Interviewer: How does an antibody grip exposed beta strands where arginines alternate with acidic and small polar side chains, beside a loop rich in aspartate? That is the problem posed by the hydroxyphenylacetyl-CoA thioesterase PaaI from Pseudomonadota.

The target sequence is: MNDVAERVKGLAARDPFVTLLGAQCVEAGPGMAVVRMTVGEQHMNFNGTCHGGVIFSLADTAFGLASNSHGRLAAAIDAHIGFTAPARAGESLTASARELNRSNRIGTYRVDVRRDDDGLVAAFTGTVYITGREHS

The starting antibody Fv is: VH: QVQLVQSGAEVKKPGASVKVSCKASGYTLSYHNINWVRQAPGQGLEWMGWIDPDNGTTNYAQKVQGRVTMTADTSTSTAYMDLRSLRSDDTAVYYCARSRYTFDSIILDVWGQGTTVTVSS VL: DIVMTQTPLSLSVTPGQPASISCKSSQSIDDDDDTNSLYWYLQKPGQPPQLLIYKISNRFSGVPDRFSGSGSGTDFTLKISRVEAEDVGIYYCMQKDGRTYTFGQGTKVEIK

Designer: It has to accommodate both charges at close range. All structures and binding effects here are computed, not measured. Numbering is sequential along each chain; antibody residues are marked heavy or light, and the rest are the target's.

Interviewer: Is binding enhanced by heavy p.Tyr31Asp?

Designer: No, predicted binding is diminished, so the parent sequence stays. This CDR-H1 tyrosine rests against Gln24 and Val26, and its backbone hydrogen-bonds to Arg36. The candidate cannot be placed reliably, so blaming the lost ring is only an inference.

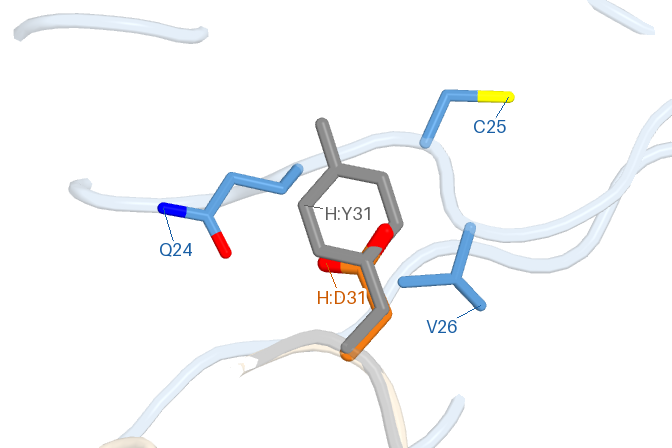
Heavy p.Tyr31Asp overlaid on the parent pose, with the old side chain gray, the new one orange, and target Gln24, Cys25 and Val26 blue. Each close-up shows one of several predicted models, with close polar atoms joined by dashes; some don't hold up in repeat predictions, and the text doesn't count them.

Interviewer: Does heavy p.Ile106Thr disrupt association?

Designer: No, predicted association is strongly promoted, and this becomes the parent sequence. In CDR-H3, isoleucine merely leans on Asp118, whereas threonine hydrogen-bonds to it through both backbone and side chain. A hydroxyl plausibly suits that carboxylate better than hydrocarbon does. Light Thr35 and light Lys96 also gain contacts with the acidic loop, though heavy Tyr31 loses its bond to Arg36.

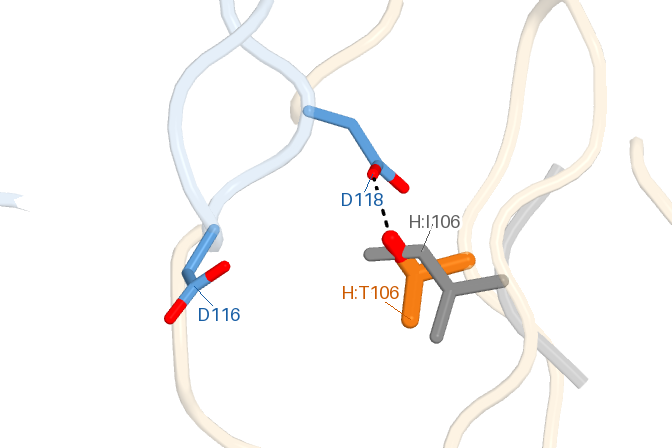
Heavy p.Ile106Thr beside target Asp116 and Asp118.

Interviewer: Would heavy p.Asp52Phe and p.Thr102Ser, with light p.Arg99Pro, be a gain or a loss?

Designer: A large predicted loss. In the parent sequence, heavy Asp52 forms a salt bridge with Arg36 and a hydrogen bond with Ser92, heavy Thr102 grazes Ser96, and light Arg99 lies against Asp117. Phenylalanine cannot supply those polar bonds, but the candidate's pose is uncertain and no single mutation can be blamed.

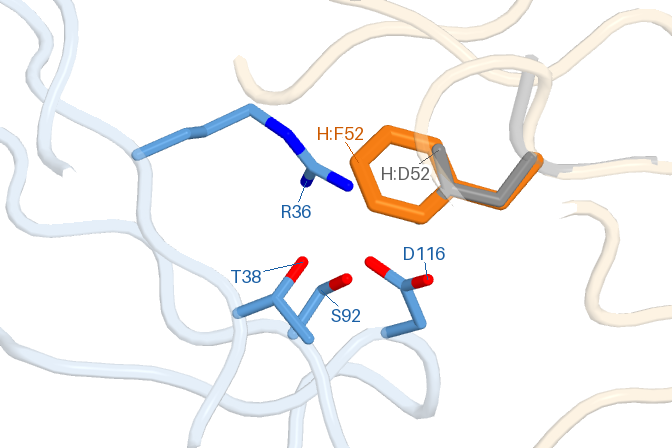
Heavy p.Asp52Phe overlaid on the parent pose, near target Arg36, Ser92 and Asp116.

Interviewer: Do heavy p.Arg100Tyr, p.Tyr101Asp and p.Ser105Gln improve recognition?

Designer: No, modelled recognition worsens sharply. They remove the heavy Arg100 salt bridge to Glu27 and the heavy Tyr101 ring that meets Arg36 and Thr94; heavy Ser105 only brushes Asp118. No dependable pose emerges to show what the replacements do.

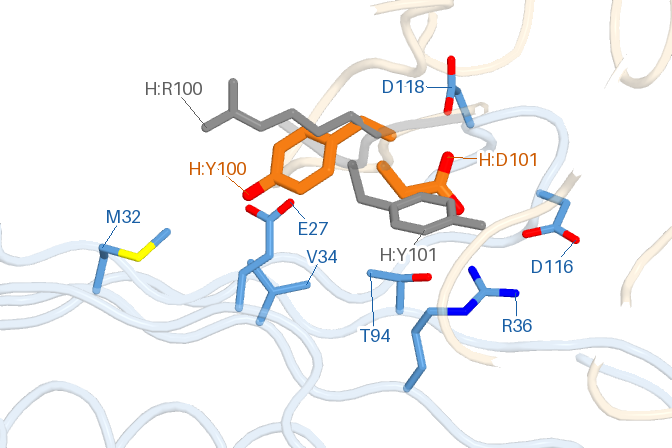
Heavy p.Tyr101Asp and p.Arg100Tyr overlaid on the parent pose, near target Glu27, Arg36 and Thr94.

Interviewer: Is heavy p.Asp54Ser expected to keep, gain or lose binding?

Designer: It is expected to gain binding, and it is carried forward. Both residues only skim Thr38 from CDR-H2, so the contacts do not explain the result. Shedding a negative charge near heavy Asp52 may help.

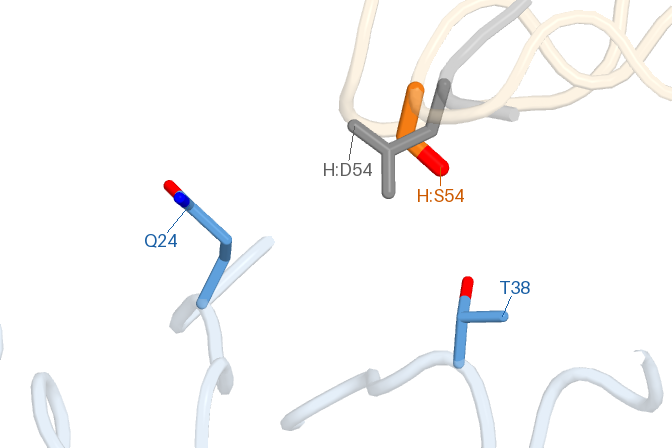
Heavy p.Asp54Ser with target Gln24 and Thr38.

Interviewer: Is binding enhanced by heavy p.Arg100His, p.Tyr101Glu and p.Phe103Ala?

Designer: No, computed binding is greatly diminished. The side chains facing Glu27 and Arg36 are again replaced, and so is heavy Phe103, which spreads across Ser96, Arg98, Arg110 and Asp112. Stripping so much from CDR-H3 probably costs its footing, though the new geometry is unresolved and the individual effects are inseparable.

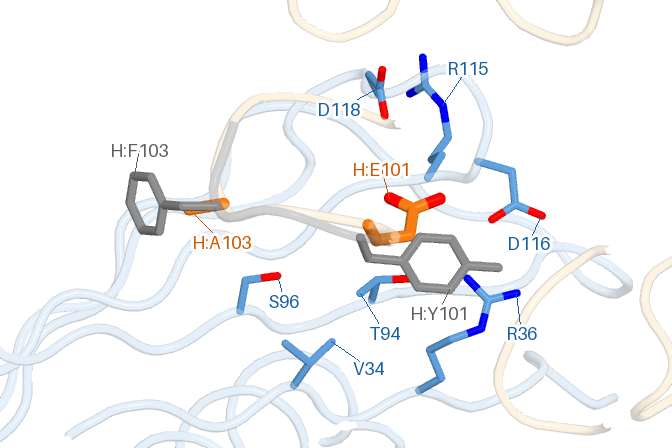
Heavy p.Tyr101Glu and p.Phe103Ala overlaid on the parent pose, near target Arg36, Thr94 and Ser96.

Interviewer: Do heavy p.Tyr31Asp, p.Ser54Asn and p.Ser105Gly disrupt association?

Designer: No, predicted association is promoted, and all three enter the parent sequence. Heavy Asn54 reaches Thr38 with a hydrogen bond, while heavy Gly105, like the serine, hardly meets Asp118. Heavy Asp31 keeps the Val26 contact but gives up Gln24, and heavy Phe103 loses a backbone bond to Arg114. Since heavy p.Tyr31Asp alone is unfavorable in the starting sequence, its cost may be offset here or depend on context.

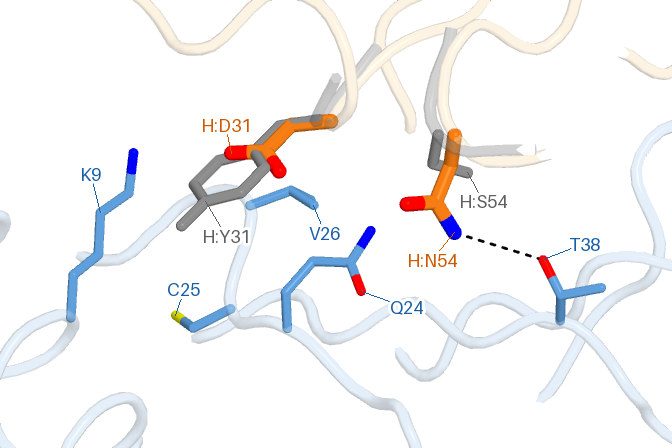
Heavy p.Tyr31Asp and p.Ser54Asn with target Gln24, Val26 and Thr38.

Interviewer: Would heavy p.Asn55Leu and p.Thr106Ser, with light p.Tyr39Leu, be a gain or a loss?

Designer: A large loss in the predictions. Heavy Leu55 still touches Thr38 but lacks the asparagine's hydrogen bond. Heavy Ser106 preserves the bonds to Asp118, and neither residue at light 39 steadily contacts the target. Heavy Phe103 regains its backbone bond, but light Lys55 comes near the similarly charged Arg114. The missing hydrogen bond, that repulsion or altered loop support could each contribute.

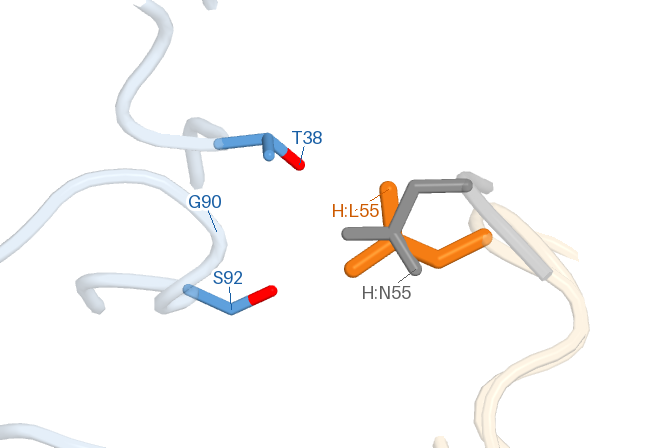
Heavy p.Asn55Leu with target Thr38, Gly90 and Ser92.

Interviewer: Does heavy p.Thr57Asn confer improved recognition?

Designer: Yes, modelled recognition improves, and the parent sequence takes this mutation. Threonine scarcely reaches Gly90, whereas asparagine hydrogen-bonds to its backbone. Glycine has no side chain to grip, so a longer polar group that finds the main chain seems well suited.

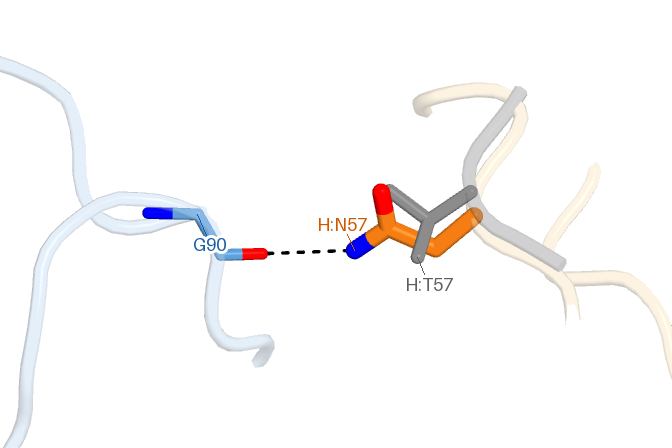
Heavy p.Thr57Asn beside target Gly90.

Interviewer: Should light p.Lys96Arg keep, gain or lose binding?

Designer: It is predicted to keep about the same binding, so lysine stays. Either CDR-L3 residue forms a salt bridge with Asp118, which suggests the charge matters more than its carrier. Packing shifts from Asp117 to Asp118, and heavy Asn54 loses its bond to Thr38.

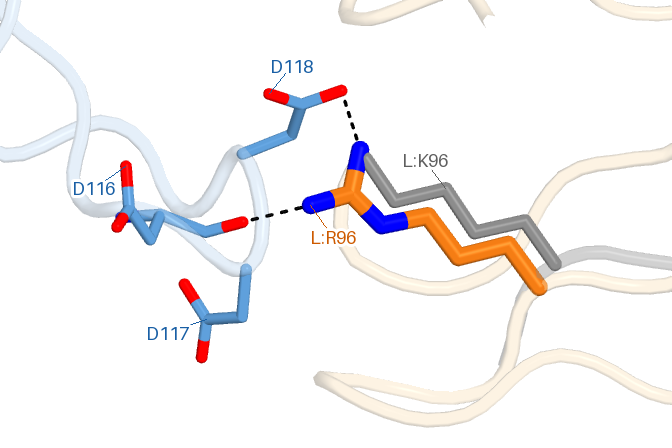
Light p.Lys96Arg with target Asp116, Asp117 and Asp118.

Interviewer: Is binding enhanced by heavy p.Tyr101Lys?

Designer: No, predicted binding falls steeply. Tyrosine hydrogen-bonds to Arg36 and lies against it and Thr94. Lysine still touches Arg36 but sets positive charge against positive charge. Heavy Asn33 also loses its bonds to Arg36 and Asp116, and heavy Phe103 leaves Arg110; a new salt bridge from light Arg99 to Asp116 does not compensate. Acidic replacements also fare badly, albeit in combinations, so I infer a preference for the neutral aromatic.

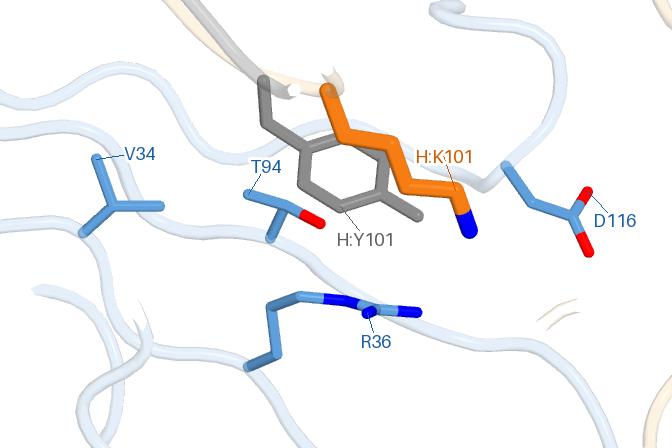
Heavy p.Tyr101Lys with target Arg36, Thr94 and Asp116.

Interviewer: Does light p.Asp34Asn disrupt association?

Designer: No, computed association is essentially unaffected, and the parent sequence stands. This CDR-L1 position loses its salt bridge to Arg114 but stays against that residue and now meets Asp118 too. Perhaps the bridge is worth little, or removing charge near the acidic loop repays its loss.

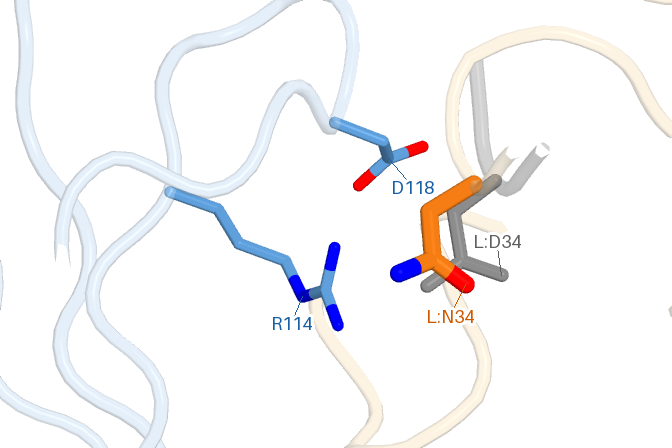
Light p.Asp34Asn with target Arg114 and Asp118.

Interviewer: Would heavy p.Phe103Val be a gain or a loss?

Designer: A predicted loss. Valine keeps Ser96, touches Met32 and makes a backbone hydrogen bond to Arg98, but it no longer covers Arg110 and Asp112. Heavy Asn33 and heavy Tyr101 lose their bonds to Arg36, while contacts grow around Val26 and Glu27. A broad ring probably spans these strands better than a short branched group.

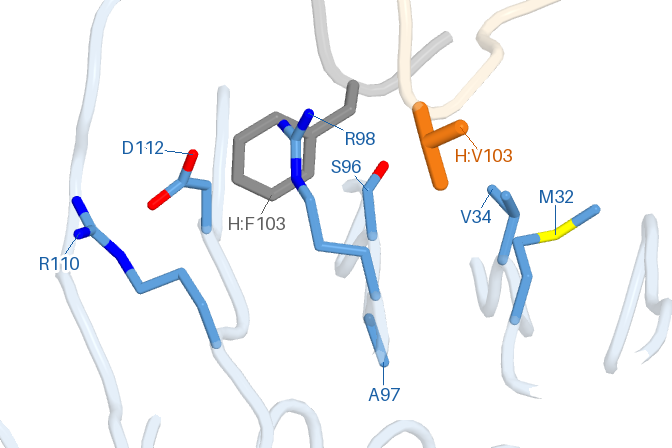
Heavy p.Phe103Val with target Met32, Ser96, Arg98, Arg110 and Asp112.

Interviewer: Does heavy p.Thr106Leu confer improved recognition?

Designer: No, modelled recognition is far worse. Leucine gives up the hydrogen bonds to Asp118 and only grazes it, and heavy Asn33 again loses its bonds to Arg36 and Asp116. With isoleucine also far behind threonine, this position appears to need a small hydrogen-bond donor.

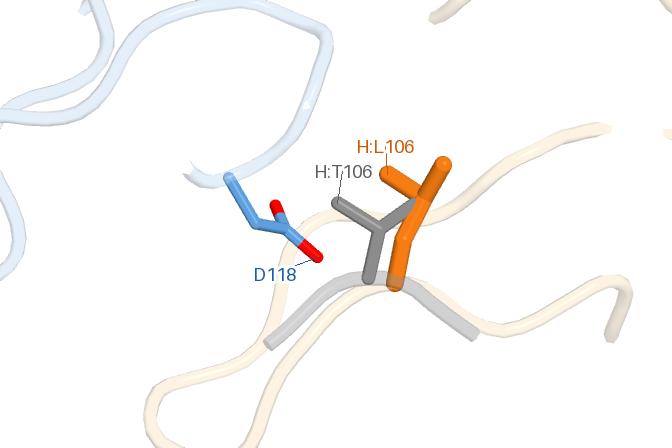
Heavy p.Thr106Leu beside target Asp118.

Interviewer: Which candidate ranks best overall?

Designer: The one carrying heavy p.Tyr31Asp, p.Asp54Asn, p.Thr57Asn, p.Ser105Gly and p.Ile106Thr relative to the start. Its predicted binding is far better, and its interface is modelled with confidence.

Its sequence is: VH: QVQLVQSGAEVKKPGASVKVSCKASGYTLSDHNINWVRQAPGQGLEWMGWIDPNNGNTNYAQKVQGRVTMTADTSTSTAYMDLRSLRSDDTAVYYCARSRYTFDGTILDVWGQGTTVTVSS VL: DIVMTQTPLSLSVTPGQPASISCKSSQSIDDDDDTNSLYWYLQKPGQPPQLLIYKISNRFSGVPDRFSGSGSGTDFTLKISRVEAEDVGIYYCMQKDGRTYTFGQGTKVEIK

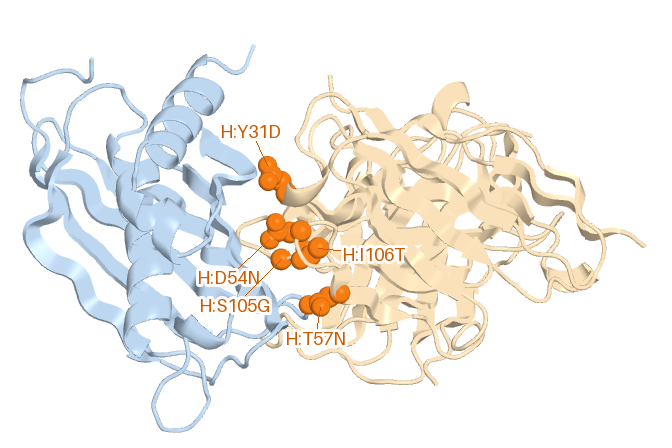
The whole final complex, with the target pale blue, the antibody pale orange and side chains that differ from the start as orange spheres.

Interviewer: What does this target want from a binder?

Designer: The predictions most clearly favor threonine at heavy 106 for Asp118, tyrosine at heavy 101 against Arg36, and phenylalanine at heavy 103 across the strands. They also favor neutral polar side chains at heavy 54 and 57, facing Thr38 and the Gly90 backbone. Heavy Asp52, heavy Asn55 and heavy Arg100 look worth keeping for Arg36, Thr38 and Glu27, though that rests on combined mutations. Light 34 and light 96 tolerate conservative changes. The things to avoid are aliphatic bulk at heavy 106, positive charge at heavy 101 and a small side chain at heavy 103.